Student: The target is a DUF4873 domain-containing protein from Nocardiopsis: MSGMGDDEEEYRGPVTLVFDGRPVEAEAFIAGHFDPLTGAYAWVGRVGPHPGVAAEYDAGNTAVLVRTPEGHEGAGRLTDRNVWGGHRLQGTGAPPFAVPVVDPAED

The starting antibody Fv, numbered sequentially along each chain, is: VH: EVQLVESGGGLVQPGGSLRLSCAASGFTLRNSDIHWVRQATGKGLEWVSGINPLGNIAYPDSVKGRFTISRENAKNSLYLQMNSLRAGDTAVYYCARDFDDLNLIPFAMEVWGQGTTVTVSS VL: DIQMTQSPSTLSASVGDRVTITCRASQSVSNKLAWYQQKPGKAPKLLIYKASNLQSGVPSRFSGSGSGTEFTLTISSLQPDDFATYYCKQHKKLETFGQGTKVEIK

This is the structural model for those sequences.
């Protein structure tokens, strides 16, 4: 048992980032957890340095749909650039990776 | 407890090579941005190399081409291979972990080892 | 490369004084700046990250301000434990430390 909250789930690998219909292939490291304060799943990660992602971020196009090869999708936002030239990624709701399903009727 | 422990320092002649190690405990090293930082006696801090969870690596011009950072995930350890050493490389070498509180976004070096001393002298 | 210049290089102060250390970047680093404290023979300790955020466990008498090219670390009422050397560090383009500011007892 991992303490007082939900277990952390994570994904490391290739992603497709879609900016207003424009796909960009990149690498990402993403992790998430259920946030009991907001009642929603929260996920954060980083996208590795990529010129196409940097161009979108610099243009102010920070809203992004994130896809992983397994077909999961999550809506997110780029929020910062790191020292490596990569970007911070975060979202709420469905993450772009598999998460164990919790039956909502079991409250 | 989160710890970083450096080792492998010593006396080496100019032109020589030395490999430093940094053993991490209490956290998974490959999930963090982790760096080598050095400090010559009586001098300031100088960043020397860094590696991130995605495997991206960076060096300043002062060591590029001579130093190589690497990570061994099975041993939870970081390494710095130093070649073509010069007197100016004499320093205490620290490894340091960037801040990572589930945001996966580095902001500052929050965890430091106690350092290992490298002396480059004829 | 981005160069970081601290002033003053050395500062003499008494317990209870308000201490101000400045750090200037050769080009904008946005808010990507941290402050560290180092005592002789010890590793640096993080005080402030993202220019103004206080690290957990650091006393509230420490504060950081600024953005872009000019940053300030302030100790509102200097305590005996605060005599040390302070470094700023940018992380916008690679990593660069300032040369340090030594705070000494007057």
């Amino acid at each position: 048992m991992s303490g007082m909250g939900d277990d952390e789930e994570e994904y490391r690998g290739p992603v497709t980032l879609v900016f207003d219909g424009r796909p960009v292939e990149a690498e990402a490291f993403i992790a998430g957890h259920f946030d009991p304060l907001t009642g929603a799943y929260a996920w954060v990660g980083r996208v590795g340095p990529h010129p196409g992602v940097a161009a979108e971020y610099d243009a102010g196009n920070t809203a992004v749909l994130v896809r992983t090869p397994e077909g999961h999708e999550g809506a997110g936002r780029l929020t910062d650039r790191n020292v490596w030239g990569g970007h911070r990624l975060q979202g709420t709701g469905a993450p772009p990776f598999a998460v164990p399903v919790v039956d909502p009727a079991e409250d | 407890e989160v710890q970083l422990v450096e080792s492998g320092g010593g006396l080496v002649q100019p032109g020589g090579s030395l490999r430093l190690s940094c053993a991490a405990s209490g956290f998974t090293l490959r999930n963090s941005d982790i760096h080598w930082v050095r400090q010559a006696t009586g001098k300031g801090l100088e960043w020397v190399s860094g590696i991130n969870p995605l495997g991206n690596i960076a060096y300043p011009d002062s060591v590029k081409g001579r130093f190589t950072i690497s990570r061994e995930n099975a041993k939870n350890s970081l390494y710095l291979q130093m070649n073509s050493l010069r007197a100016g490389d004499t320093a205490v070498y620290y490894c340091a972990r960037d801040f990572d509180d589930l945001n996966l976004i580095p902001f500052a070096m929050e965890v430091w080892g106690q350092g290992t001393t490298v002396t480059v002298s004829s | 490369d981005i160069q970081m210049t601290q002033s003053p290089s050395t500062l003499s102060a008494s317990v209870g004084d308000r201490v101000t250390i400045t750090c200037r970047a050769s080009q904008s680093v946005s808010n990507k700046l941290a402050w560290y404290q180092q005592k002789p023979g010890k590793a640096p300790k993080l005080l402030i990250y993202k220019a103004s955020n206080l690290q957990s466990g650091v006393p509230s008498r420490f504060s950081g301000s600024g953005s872009g090219t000019e940053f300030t670390l302030t100790i509102s009422s200097l305590q005996p434990d605060d005599f040390a050397t302070y470094y700023c560090k940018q992380h916008k383009k690679l990593e660069t430390f300032g040369q340090g500011t030594k705070v000494e007892i007057k």

How does it sit?

Tutor: All structures and outcomes here are computed predictions, untested by experiment. Heavy-chain Asp33 forms a salt bridge with target Arg46 and joins heavy-chain His35, Asn52 and Ala58 around target Trp84. Heavy-chain Asn31, Pro53, Leu54 and Leu104 cover target Phe29, while light-chain Lys32 pairs with target Asp80.

Student: What does heavy-chain Asn56Gln + Pro106Arg do?

Tutor: It is predicted to impair binding greatly. Asn56 originally rests against target Pro49, and Pro106 has no stable contact. The variant cannot be placed reliably, so contacts cannot explain the drop.

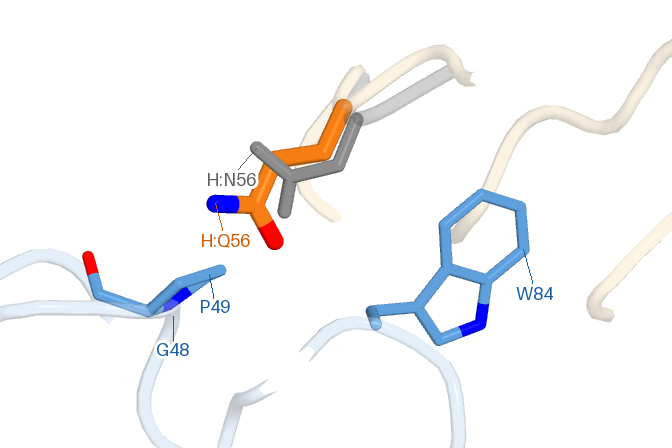
Heavy-chain Asn56Gln near target Gly48, Pro49 and Trp84, with the old side chain gray, the new orange and the target blue. Each close-up shows one of several predicted models, with close polar atoms joined by dashes; only those that persist from model to model count as bonds in the text.

Student: And heavy-chain Arg30Ser + Asn56Tyr?

Tutor: This ranks far lower than the start. Ser30 removes a like charge near target Arg12, but gives up packing and a backbone hydrogen bond there. Tyr56 touches target Gly48 as well as Pro49. Neither substitution can be blamed alone.

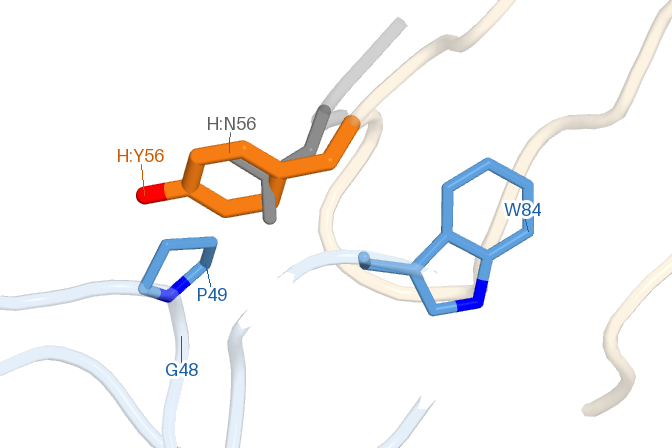
Heavy-chain Asn56Tyr beside target Gly48, Pro49 and Trp84.

Student: What about light-chain Lys32Ser?

Tutor: It is predicted to be harmless, without improving on the start. A hydrogen bond replaces the salt bridge to target Asp80, and the antibody shifts, rearranging contacts around target Trp84. That bridge seems replaceable here.

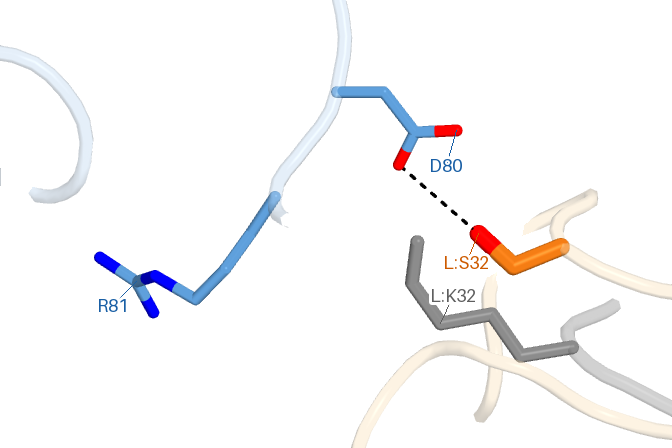
Light-chain Lys32Ser with target Asp80 and Arg81.

Student: And heavy-chain Ile105Tyr?

Tutor: It is predicted to improve binding and is carried forward. Isoleucine at this CDR-H3 position makes no lasting contact. Tyrosine lies against target Asp80, Asn82 and Arg88, hydrogen-bonding to Asp80 and the backbone of Arg81 and Asn82. A large ring with a polar tip probably suits this polar patch.

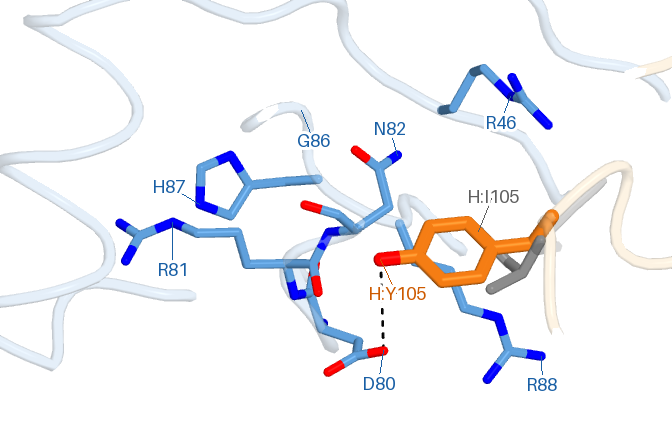
Heavy-chain Ile105Tyr among target Asp80, Arg81, Asn82 and Arg88.

Student: What happens with heavy-chain Leu54Phe + light-chain His91Asn?

Tutor: The pair ranks higher, giving the best design so far. In CDR-H2, Phe54 keeps leucine's contacts with target Phe29 and Arg46, and trades Ala28 for Glu27 and Gly48. Light-chain position 91 only grazes target Val83 either way. The broader ring is the likelier contributor, though its effect is not isolated.

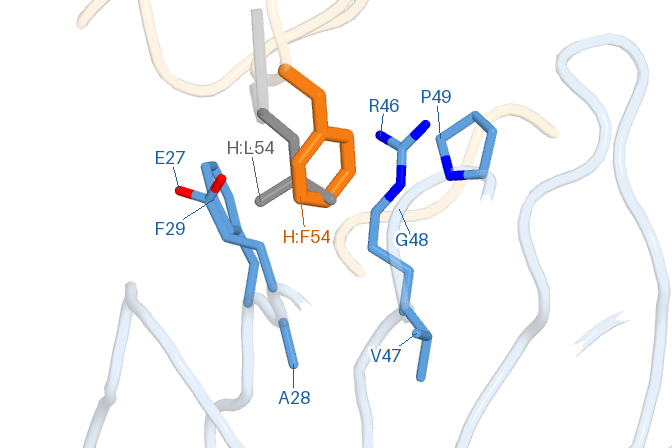
Heavy-chain Leu54Phe near target Glu27, Phe29, Arg46 and Gly48.

Student: How about heavy-chain Tyr105Phe + light-chain Lys32Leu + light-chain Asn91Asp?

Tutor: That is a poorer predicted binder. In a shifted pose, Phe105 still packs but lacks tyrosine's hydrogen bonds, Leu32 loses the salt bridge to target Asp80, and Asp91 remains peripheral. Depriving Asp80 of both polar partners may be the cost.

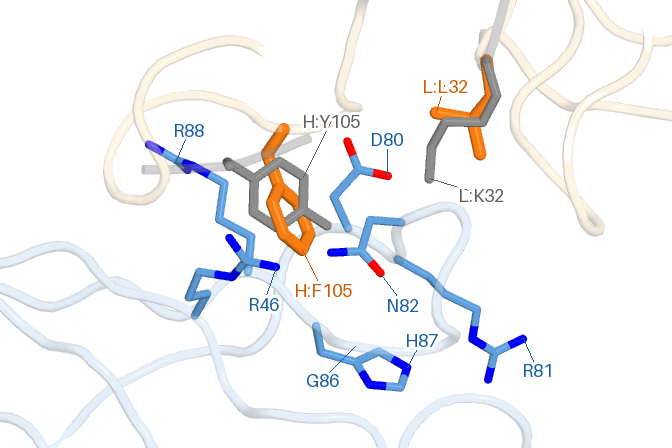
Heavy-chain Tyr105Phe + light-chain Lys32Leu near target Asp80, Arg81 and Asn82, with the old binder overlaid on the new pose.

Student: And heavy-chain Pro53Ala + Ile57Phe + Tyr105Ser?

Tutor: It is predicted to bind much worse. The pose moves, and Ser105 offers only a backbone hydrogen bond to target Arg88. Ala53 exchanges packing on target Phe29 for a backbone hydrogen bond to Arg12, while position 57 still just brushes target Trp84. Losing the tyrosine's network plausibly contributes.

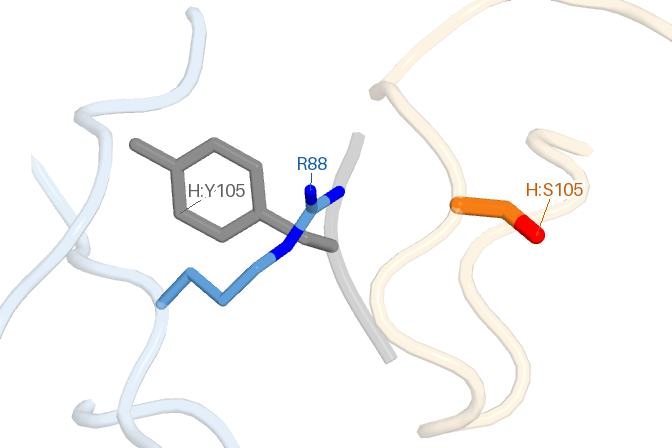
Heavy-chain Tyr105Ser beside target Arg88, with the old binder overlaid on the new pose.

Student: What of heavy-chain Ile51Gly + Tyr105Arg?

Tutor: It ranks far lower. The antibody shifts, and tyrosine's contacts give way to a backbone hydrogen bond with target Arg88. Arginine may be unwelcome near the target's own arginines. Position 51 hardly meets the target either way, though glycine could loosen CDR-H2.

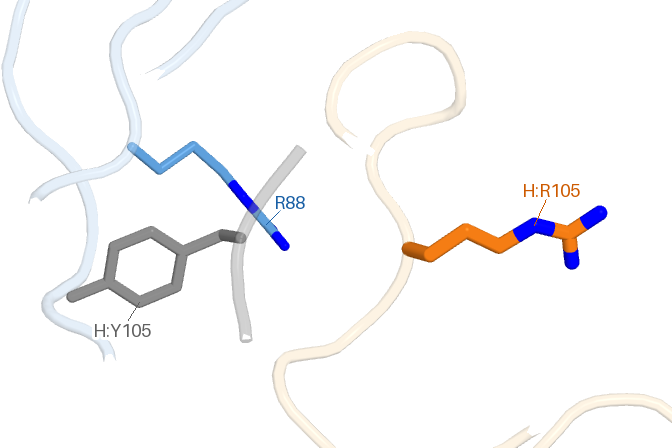
Heavy-chain Tyr105Arg beside target Arg88, with the old binder overlaid on the new pose.

Student: And heavy-chain Asn52Ile + Phe54Val + Pro106Trp?

Tutor: Together they are predicted to be very harmful. Beforehand, Asn52 touches target Trp84, Phe54 covers the target's Phe29 patch, and Pro106 meets target Arg46 and Asn82. No dependable pose emerges afterward, leaving the cause open.

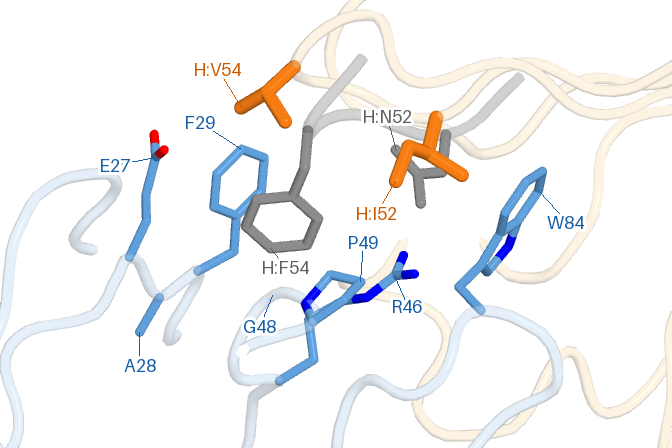
Heavy-chain Asn52Ile + Phe54Val, overlaid on the earlier pose near target Phe29, Arg46 and Trp84.

Student: What does heavy-chain Arg30Ser + Pro53Leu + Ala58Leu do?

Tutor: It gives a better predicted binder, now the best design so far. Leu53 keeps proline's contact with target Phe29 and adds Arg12 and Arg46. Leu58 reaches target Val83 as well as Trp84. Ser30, replacing an arginine that no longer holds a contact, makes a backbone hydrogen bond to target Arg12, as does Leu53. Fuller hydrophobic packing may help, but the credit cannot be divided.

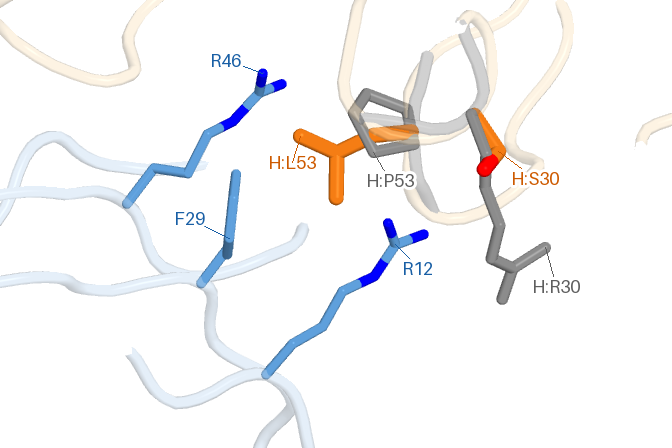
Heavy-chain Arg30Ser + Pro53Leu with target Arg12, Phe29 and Arg46.

Student: And heavy-chain Phe99Asp + heavy-chain Tyr105Glu + light-chain Lys32Gln?

Tutor: This is predicted to impair binding. Asp99 turns a marginal contact into a salt bridge with target Arg46, but Glu105 and Gln32 lose their predecessors' bonds to target Asp80. Light-chain Lys50 pairs with Asp80 instead. The new bridges apparently cannot offset the lost packing and bonds.

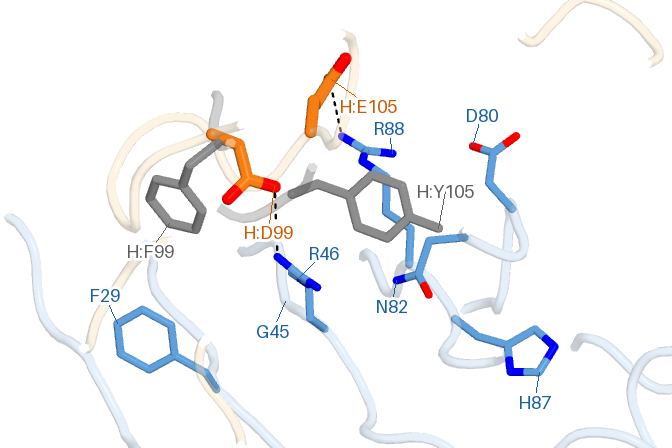
Heavy-chain Phe99Asp + Tyr105Glu near target Arg46, Asp80 and Arg88.

Student: How does heavy-chain Asn103Asp + Leu104Ile fare?

Tutor: It ranks about level and is not kept. Position 103 still hydrogen-bonds to target Arg88, now through backbone. Ile104 leaves target Phe29, Ile30 and Ala31, while heavy-chain Leu102 gains target Arg46, so the loop may compensate by rearranging.

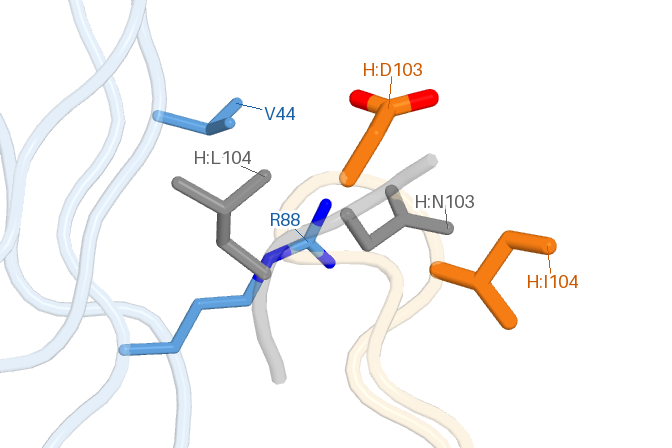
Heavy-chain Asn103Asp + Leu104Ile near target Val44 and Arg88, with the old binder overlaid on the new pose.

Student: And heavy-chain Phe107His + light-chain Leu94Met?

Tutor: Predicted binding is essentially unchanged, and neither is retained. His107 drops phenylalanine's contact with target Arg88, suggesting it matters little. Light-chain position 94 only skims target Val83 with either residue.

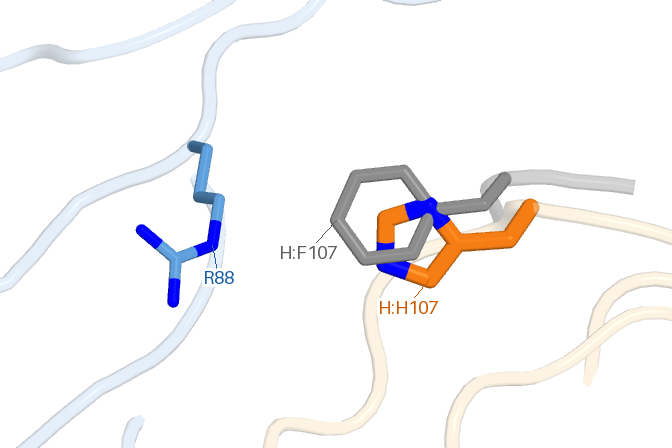
Heavy-chain Phe107His beside target Arg88.

Student: What about heavy-chain Leu104Tyr?

Tutor: It is predicted to be harmless, but is not adopted. Tyrosine loses leucine's packing against target Phe29, Ile30 and Ala31 and finds no steady replacement, so that packing appears dispensable.

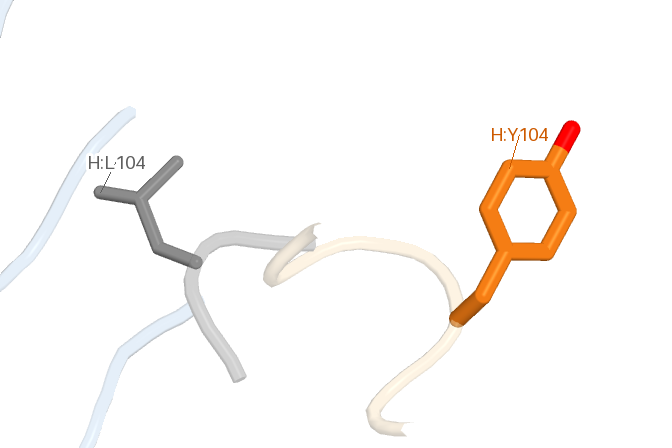
Heavy-chain Leu104Tyr, with the old binder overlaid on the new pose.

Student: And heavy-chain Leu53Gln + Phe99Asp + Asn103Glu?

Tutor: It ranks alongside the best design so far, which stays. Like leucine, Gln53 lies against target Phe29 and Arg46 and hydrogen-bonds to Arg12. Position 99 goes from slight contact to nothing stable. Glu103 adds target Val44 and bonds to Arg88 through backbone. Elsewhere, heavy-chain Leu102 gains packing while Ser30 and Asn31 lose hydrogen bonds, perhaps balancing out.

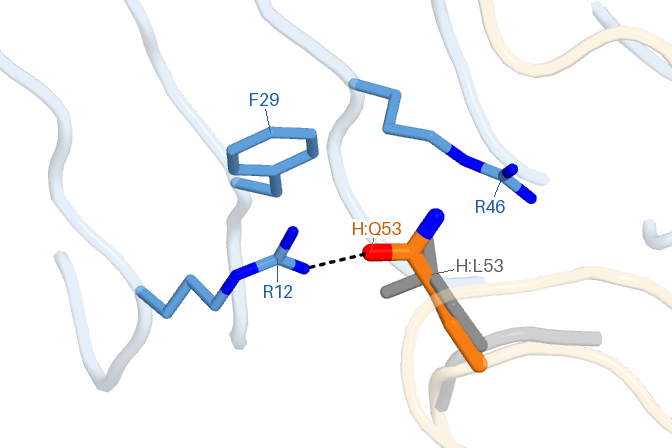
Heavy-chain Leu53Gln with target Arg12, Phe29 and Arg46.

Student: Which design is best overall?

Tutor: The one with heavy-chain Arg30Ser + Pro53Leu + Leu54Phe + Ala58Leu + Ile105Tyr and light-chain His91Asn. It is predicted to bind far better than the start, with a confidently modelled interface: VH: EVQLVESGGGLVQPGGSLRLSCAASGFTLSNSDIHWVRQATGKGLEWVSGINLFGNILYPDSVKGRFTISRENAKNSLYLQMNSLRAGDTAVYYCARDFDDLNLYPFAMEVWGQGTTVTVSS VL: DIQMTQSPSTLSASVGDRVTITCRASQSVSNKLAWYQQKPGKAPKLLIYKASNLQSGVPSRFSGSGSGTEFTLTISSLQPDDFATYYCKQNKKLETFGQGTKVEIK

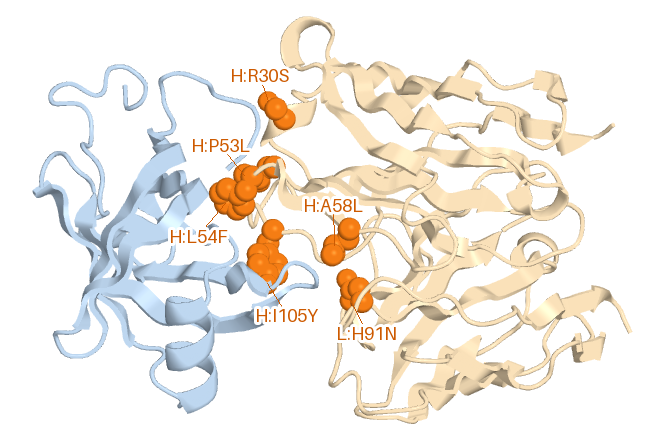
The final complex, with the target pale blue, the binder pale orange and substituted side chains as orange spheres.

Student: What does this target want from a binder?

Tutor: The predictions most clearly favor tyrosine at heavy-chain 105, combining ring packing and hydrogen bonds around target Asp80, Asn82 and Arg88. They also favor substantial hydrophobic side chains at heavy-chain 53 and 54, over the target's Phe29 and Arg46 region, and at heavy-chain 58, against target Val83 and Trp84. Those gains come from combined substitutions, and glutamine also seems tolerated at 53. Heavy-chain Asp33, His35 and Asn52 remain around target Trp84, with Asp33 bridging to target Arg46, though none is varied alone. Heavy-chain 103, 104 and 107 appear more forgiving.

The predictions argue against replacing heavy-chain Tyr105, and suggest caution with larger residues at heavy-chain 56 or 106. Every such design ranks lower, although each carries other substitutions too.